# A nanobody against a lysine-flanked methionine patch

The target, a protein chain from an RND transporter of Burkholderiales, posed a problem of mixed chemistry. Its site combined flexible, nonpolar methionines with positively charged lysines and exposed backbone, so a binder had to cover a greasy surface while accommodating the polar groups beside it. All structures and effects on binding described here were computed, and none was measured.

Target sequence: MGNMESGEMGKMDHGAMGQQSSSMIPGEVKKIQKDTGKITLKHGPMKDLNMPAMTMVFRVKDPAMLSNIKVGDQVNFMAEKANGALVVTAIEVAK

Starting nanobody (VHH): QVQLVESGGGLVRPGGSLRLSCAASGSSFRFLNMGWYRQAPGKQRELVARIDFSGDTTYADSVKGRFTISRDNAKNAVYLQMNSLKPEDTAVYYCNASSLQDPDREYWGQGTQVTVSS

Predicted complex (target, then binder):
């Protein structure tokens, strides 16, 4: 079970019984830079990366991940470290 | 805002050693990617070594095995240990930083002179 932060978004931190979700992190989209494949997220704690809740700039693994996301969206995402950068490997709009 | 102050430069004979220090202030140091660059007269500034926020390092081929970059998050400092120095290492050495919170912005120190000569 990964580090999970259920802020005001994703209020139902997965009331689903017994389902194991990916280690998704809640966040709010603060900025999108499609030209350079970057997204700025105000995110919940990221224990696997030893980071508290804060606002950081992420690169996206695939620029197409940004097509249906806009500033202000509440999202759930996964990220990893690569070459000194934080990289989003999965992202979806939260309801 | 990040402010960077280098120290430790000087004159040294070939084969000698120096340790450069870079003190950082003004921002959360643990989220800075840090590096050392150098510039010799008439040449472009070039990367020497980089250490990212998690401690992973990268070195220019010309310094591998001789130079070691390190960081001390408790002291907000990055270091460059330079061993087996050669005349071609003569340059002004600059500390560089970028923040994960604003990676398009780079910060530079004033530089410290390293001179390797007989």
């Amino acid at each position: 079970m990964g580090n999970m932060e259920s802020g005001e978004m994703g209020k139902m931190d997965h009331g689903a019984m017994g389902q194991q979700s990916s280690s998704m992190i809640p966040g709010e989209v603060k900025k999108i830079q499609k030209d350079t494949g970057k997204i700025t997220l105000k995110h919940g704690p990221m224990k696997d990366l030893n980071m508290p809740a804060m606002t950081m700039v992420f690169r996206v693994k695939d620029p197409a991940m940004l097509s249906n996301i806009k500033v202000g969206d509440q999202v759930n995402f996964m990220a990893e470290k690569a070459n000194g950068a934080l990289v989003v490997t999965a992202i979806e709009v939260a309801k | 805002q990040v402010q960077l102050v280098e120290s430790g430069g000087g004159l040294v004979r070939p084969g000698g050693s120096l340790r450069l220090s870079c003190a950082a202030s003004g921002s959360s140091f643990r989220f800075l990617n840090m590096g050392w660059y150098r510039q010799a007269p008439g040449k472009q500034r070039e990367l020497v070594a980089r250490i990212d926020f998690s401690g992973d390092t990268t070195y220019a081929d010309s310094v591998k095995g001789r130079f070691t970059i390190s960081r001390d998050n408790a002291k907000n400092a990055v270091y460059l240990q330079m061993n087996s120095l050669k005349p071609e290492d003569t340059a002004v050495y600059y500390c560089n930083a970028s923040s994960l919170q604003d990676p398009d912005r780079e910060y530079w120190g004033q530089g410290t002179q390293v001179t390797v000569s007989s």

Residues are numbered sequentially along each chain, without an antibody numbering scheme. In the starting model, the binder's CDR1 laid Phe31 over target Met51, Pro52, Met54 and Met56. CDR2 gathered Asp52, Phe53, Ser54 and Asp56 around target Lys81, while CDR3 ran along target Thr55, Met56 and Val57 and reached Lys38. Each variant was made from, and compared with, the best design up to that point, called the baseline.

## CDR2 and target Lys81

Ser54Asn, in the binder's CDR2, was predicted to destabilize the complex. The serine had packed against target Lys81 and hydrogen-bonded to it, whereas asparagine only grazed Leu49, Asn50 and Lys81. An amide can accept a hydrogen bond from lysine, but its oxygen sits farther from the backbone, which probably spoiled the geometry.

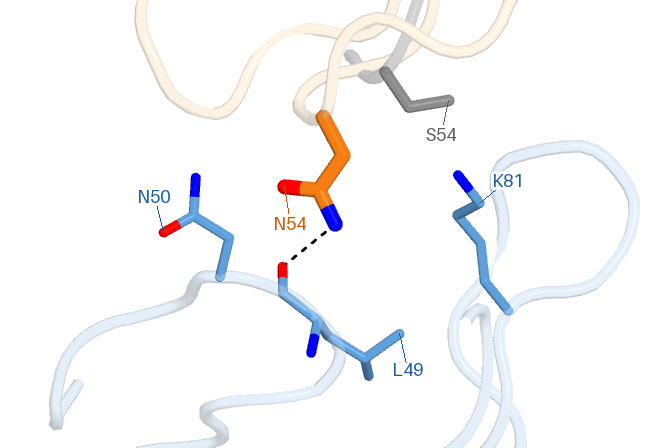
Ser54Asn near target Leu49, Asn50 and Lys81, with the old side chain gray, the new one orange and target residues blue. Throughout, dashed lines are the polar contacts of just the one model drawn; a bond that most other predictions lack is treated as absent in the text.

Ser54Thr was predicted to stabilize the complex. Threonine preserved both the hydrogen bond and the packing with target Lys81, and binder Asp52 now packed against that lysine too. It carries its hydroxyl at the same reach as serine, and the added methyl group may have steadied the cluster. This variant became the baseline.

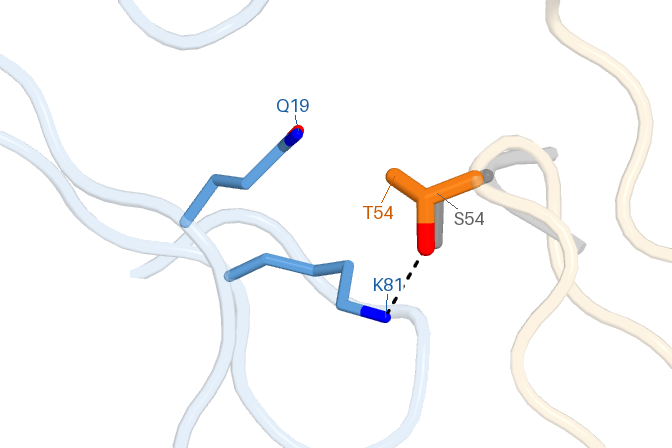
Ser54Thr beside target Gln19 and Lys81.

With Asp52Asn, predicted affinity decreased. The neutral amide still rested on target Gly84 but gave up the salt bridge and packing with Lys81. Binder Thr54 and Asp56 also lost their polar bonds to the lysine, although Phe53 gained contact with Gly84. Since the substitution hardly altered shape, the charge appeared to organize the whole cluster.

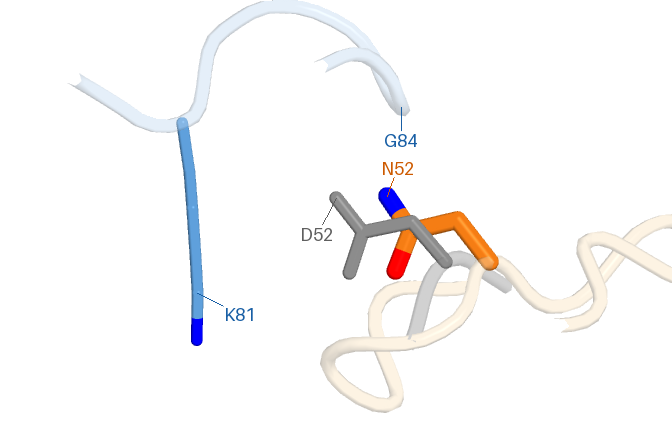
Asp52Asn with target Lys81 and Gly84.

Phe53Ile was strongly disfavored by the calculation. The phenylalanine had lain against target Lys81, and without it the nanobody could not be placed reliably. A flat ring may cover lysine's hydrocarbon stem better than a branched side chain does, though no new contacts were available to confirm this.

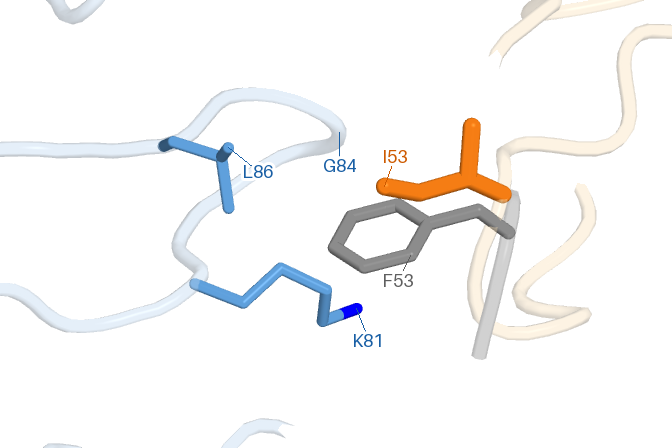
Phe53Ile near target Lys81, Gly84 and Leu86.

## CDR2 together with its neighboring loops

The predicted effect of Asp52Tyr + Thr54Ala + Asp56Asn + Leu100Met was strongly negative, and no dependable binding geometry emerged. The variant removed the carboxylates and hydroxyl that had held target Lys81, and replaced the CDR3 leucine that had packed on target Met56 and Leu86. Stripping the lysine of its partners was a plausible cause, but the individual effects could not be separated.

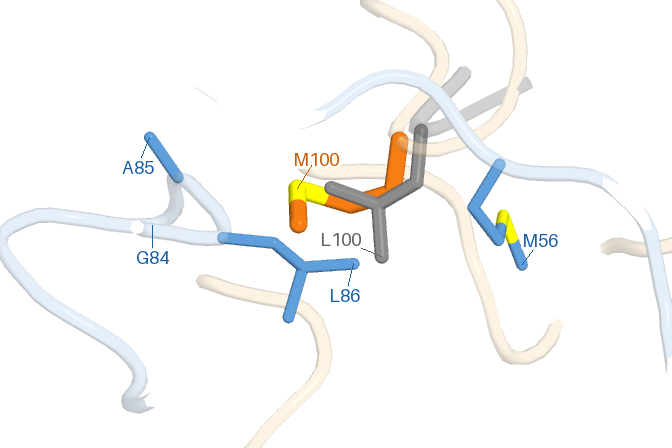
Leu100Met near target Met56, Gly84, Ala85 and Leu86, with the variant laid onto the earlier pose.

Arg30Gln + Asp52Leu + Thr54Asn + Asp56Glu was predicted to be very harmful, and left the binder's position uncertain. In CDR1, Arg30 had hydrogen-bonded to the backbone of target Asn50, while the other replaced residues had all engaged Lys81. Glutamate kept a negative charge at binder position 56, but that did not suffice in this combination.

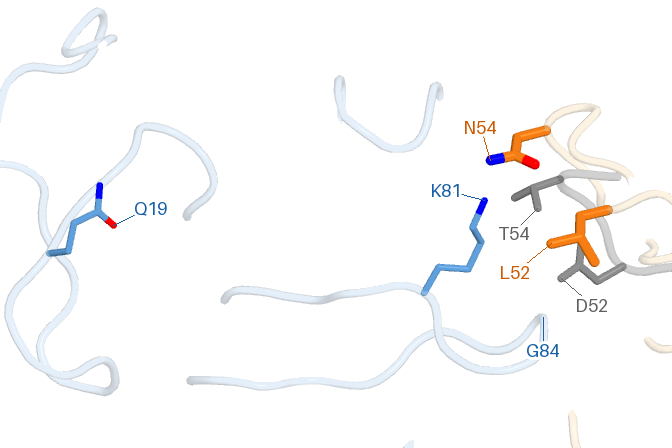
Asp52Leu + Thr54Asn near target Gln19, Lys81 and Gly84.

Thr54Ile alone caused a large decrease in predicted affinity. Isoleucine is branched like threonine and still packed on target Lys81, but it could not form the hydrogen bond. The comparison suggested that the hydroxyl was the valuable part of threonine, and that nonpolar bulk was a poor replacement beside a charged amine.

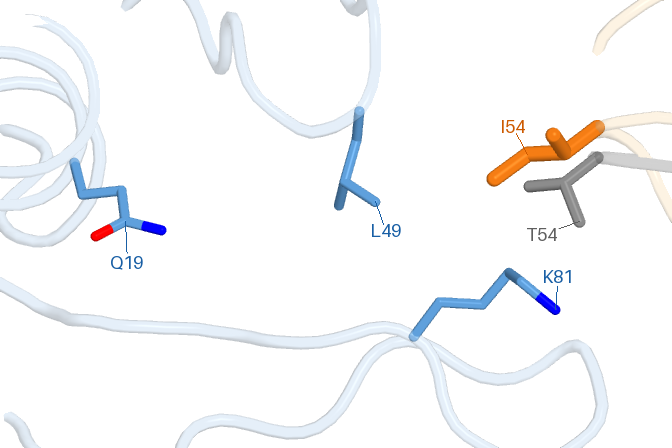
Thr54Ile beside target Gln19, Leu49 and Lys81.

## CDR3 along the target's strands

Arg105Pro was predicted to be harmless, with no gain either, and the baseline stayed as it was. Neither residue made lasting contact with the target. This position of the binder's CDR3 apparently tolerated both the loss of a charge and a more constrained backbone.

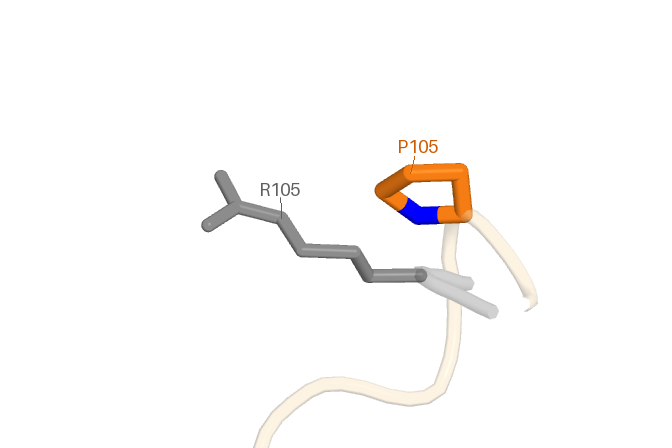
Arg105Pro, with no target residue close enough to be drawn.

Next door, Asp104Leu was predicted to destabilize the complex severely. The aspartate had formed a salt bridge with target Lys38, whereas leucine merely brushed Gln33. A hydrocarbon side chain cannot pair with lysine's charge, so the loop probably lost an anchor on this polar side of the site.

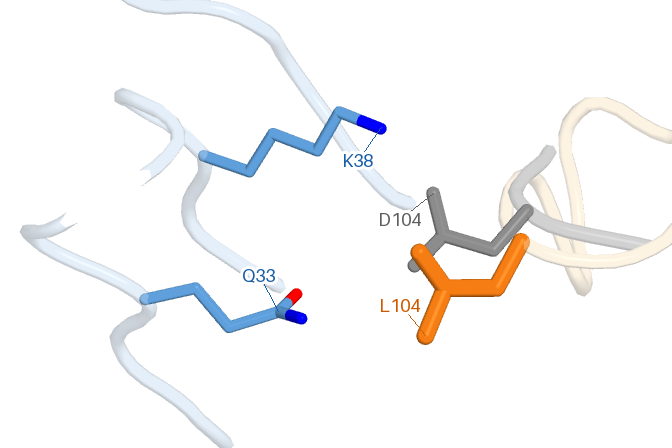
Asp104Leu with target Gln33 and Lys38.

For Ser98Val, the predicted effect was positive, and the variant became the baseline. The contacts did not explain the gain: neither serine nor valine engaged the target steadily, and packing was lost between binder Leu100 and target Leu86 and between binder Gln101 and target Met54. Valine favors extended backbone and might have supported the base of CDR3, but that remained conjecture.

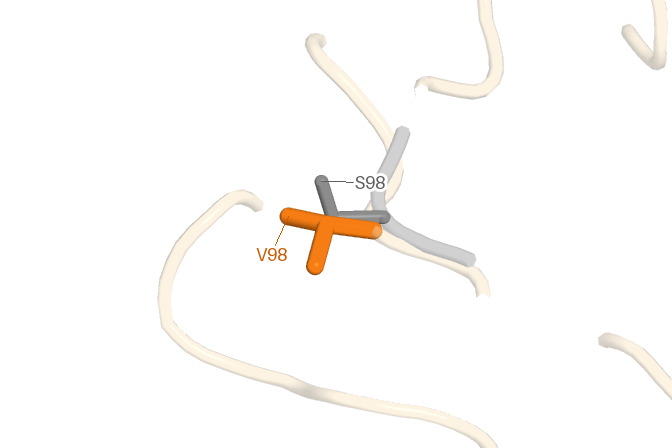
Ser98Val, with no target residue within drawing range.

Leu100Thr was disfavored by the calculation. The backbone hydrogen bond to target Val57 survived, but packing on target Met56 disappeared and the nanobody adopted a different pose. The shorter, more polar threonine seemed unable to supply the nonpolar surface that leucine had offered the methionine.

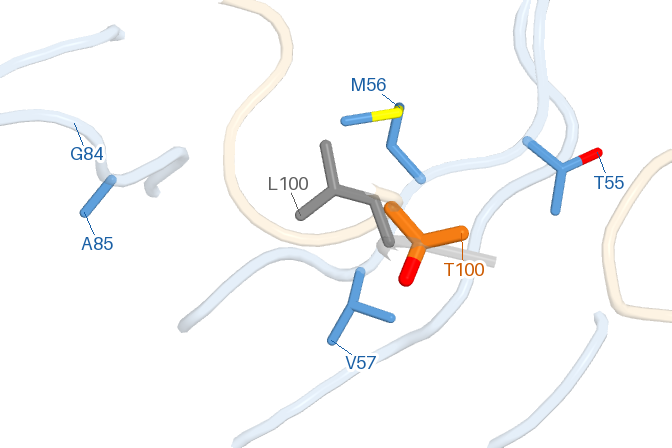
Leu100Thr near target Thr55, Met56, Val57, Gly84 and Ala85.

Predicted affinity fell sharply with Phe53His + Leu100Ala + Pro103Asn + Asp104Tyr, and the binder sat differently. His53 packed on target Thr55, where phenylalanine had covered Lys81 and Leu86. Ala100 kept the backbone bond to target Val57 but not the packing on Met56, and Asn103 gave up proline's contact with Val57, only skimming Gly84. Tyr104 traded the Lys38 salt bridge for packing on target Met51, Met56 and Leu86. These new contacts evidently did not repay the combined losses.

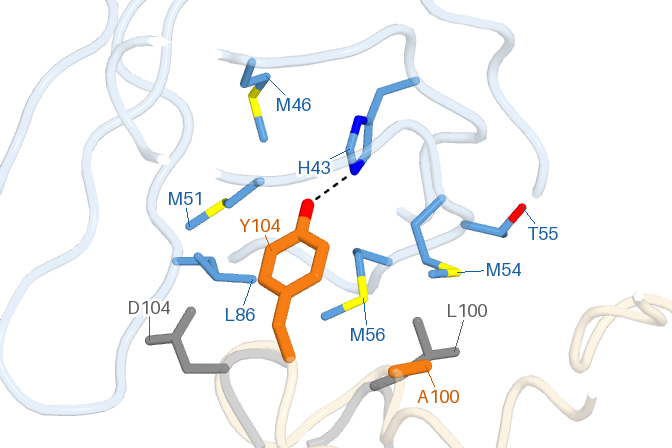
Asp104Tyr + Leu100Ala near target Met51, Met54, Thr55, Met56 and Leu86, with the old binder laid onto the new pose.

Glu106Asp left predicted affinity essentially unchanged and was not carried forward. It shortened a CDR3 side chain while conserving its charge, and neither form had a steady partner on the target.

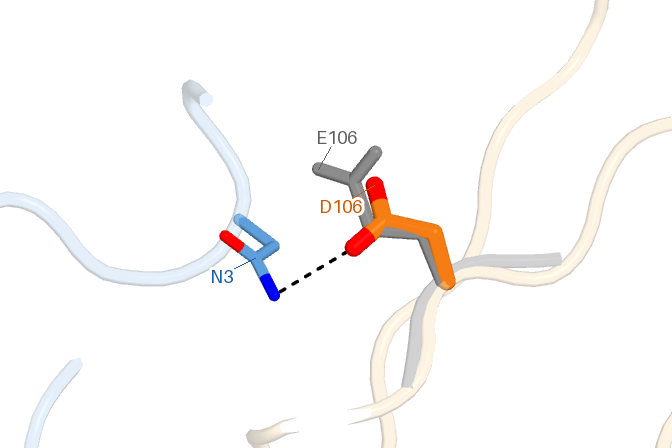
Glu106Asp near target Asn3.

## Charge and size around target Lys81

Asp56Arg, in CDR2, was predicted to be very harmful. The arginine hydrogen-bonded to target Asn83 in place of the salt bridge to Lys81, and binder Asp52 and Thr54 lost their polar bonds to that lysine as well. Binder Asp52 and Phe53 made new contacts with target Gly84, and Asp104 paired with target Lys31, without making up the difference. Placing a positive charge beside Lys81 probably broke up the cluster.

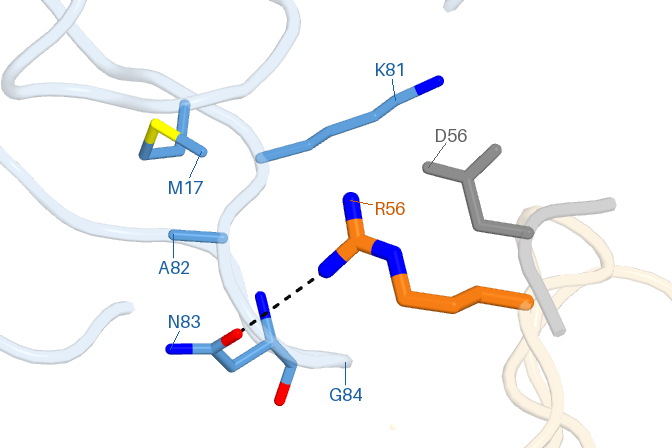
Asp56Arg near target Met17, Lys81, Ala82, Asn83 and Gly84.

The calculation strongly disfavored Asp52Glu + Phe53Leu + Thr54Lys + Pro103Arg, and yielded no trustworthy arrangement of the complex. The variant lengthened an acid, removed a ring and introduced a positive charge, all beside target Lys81. It also replaced the proline that had packed on target Val57. Any of these could have contributed.

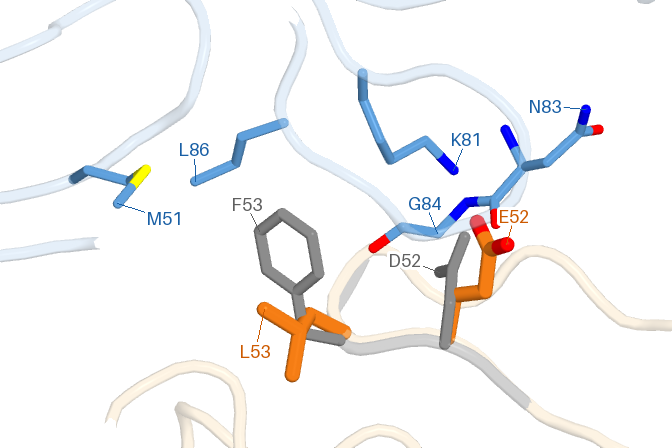
Asp52Glu + Phe53Leu near target Met51, Lys81, Asn83, Gly84 and Leu86, with the variant laid onto the earlier pose.

Thr54His had a large negative predicted effect, and the nanobody no longer docked convincingly. Histidine can form hydrogen bonds, but its bulky ring probably could not reproduce threonine's close approach to target Lys81. Like asparagine, it suggested that polarity alone was insufficient here.

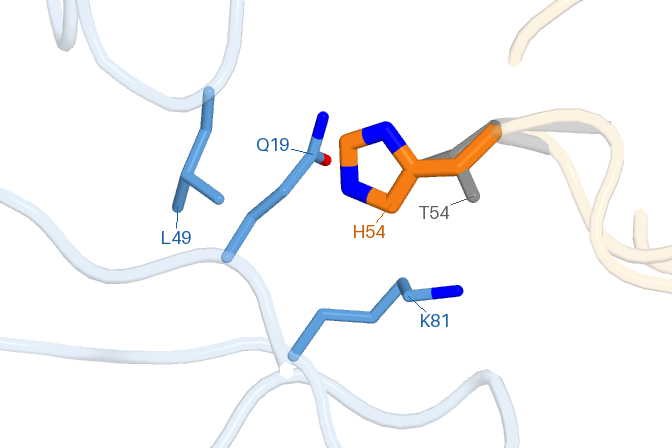
Thr54His near target Gln19, Leu49 and Lys81, with the variant laid onto the earlier pose.

## CDR1, the methionine patch and the periphery

Ser28Asn + Phe31Tyr + Gly55Ser + Glu106Asp was predicted to be helpful and became the baseline. Tyr31 covered target Met51, Met54 and Met56 as phenylalanine had, consistent with the affinity of aromatic rings for methionine in general. Binder positions 28 and 55 had no steady target contacts before or after, and Asp106 only lightly touched target Glu5 and Ser6. The pose shifted, and binder Arg30 lost its hydrogen bond to the backbone of target Asn50. The contacts offered no clear explanation, and no single substitution could be credited, although Glu106Asp alone had been neutral.

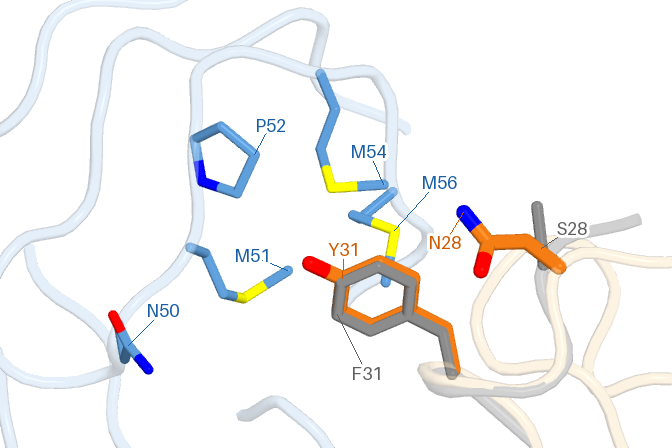
Phe31Tyr + Ser28Asn near target Asn50, Met51, Pro52, Met54 and Met56, with the old binder laid onto the new pose.

## The interface as a whole

The best design carried Ser28Asn + Phe31Tyr + Ser54Thr + Gly55Ser + Ser98Val + Glu106Asp. Its predicted binding was far better than that of the starting nanobody, and its interface was modelled with moderate confidence.

Final sequence: QVQLVESGGGLVRPGGSLRLSCAASGSNFRYLNMGWYRQAPGKQRELVARIDFTSDTTYADSVKGRFTISRDNAKNAVYLQMNSLKPEDTAVYYCNAVSLQDPDRDYWGQGTQVTVSS

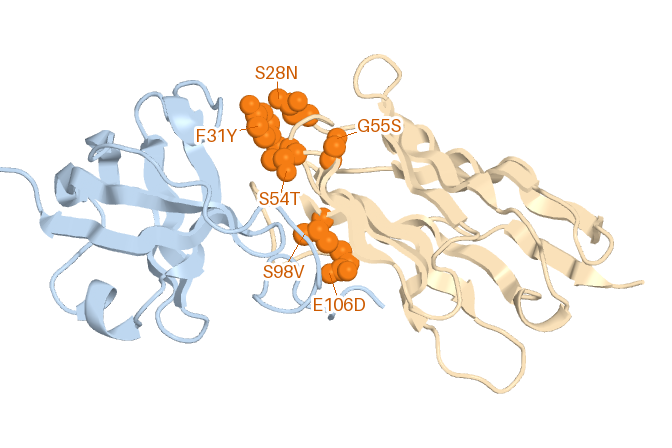
The final complex, with the target pale blue, the binder pale orange and side chains that differ from the start as orange spheres.

Above all, the predictions favored a close-fitting set of partners for target Lys81: aspartates at binder positions 52 and 56, phenylalanine at 53, and a small hydroxyl side chain at 54, preferably threonine. They also favored aspartate at binder position 104, which in the final model paired with target Lys38 and hydrogen-bonded to Gln33.

The methionines were served by leucine at binder position 100, against target Met56, and by an aromatic ring at 31, although only phenylalanine and tyrosine were compared there. Valine was preferred to serine at binder position 98 despite lacking steady target contact. Supporting contacts, never tested singly, joined binder Asn33 and Gln101 to the backbone of target Gly84 and Thr55, binder Pro103 to target Val57, and binder Arg50 to target Met12.

The predictions argued against neutralizing binder Asp52 or Asp104, reversing the charge at 56, enlarging position 54 beyond threonine, and giving up the ring at 53 or the leucine at 100. Binder positions 105 and 106 accepted the substitutions tried, but the side chains facing target Lys81 and Lys38 appeared to leave little freedom.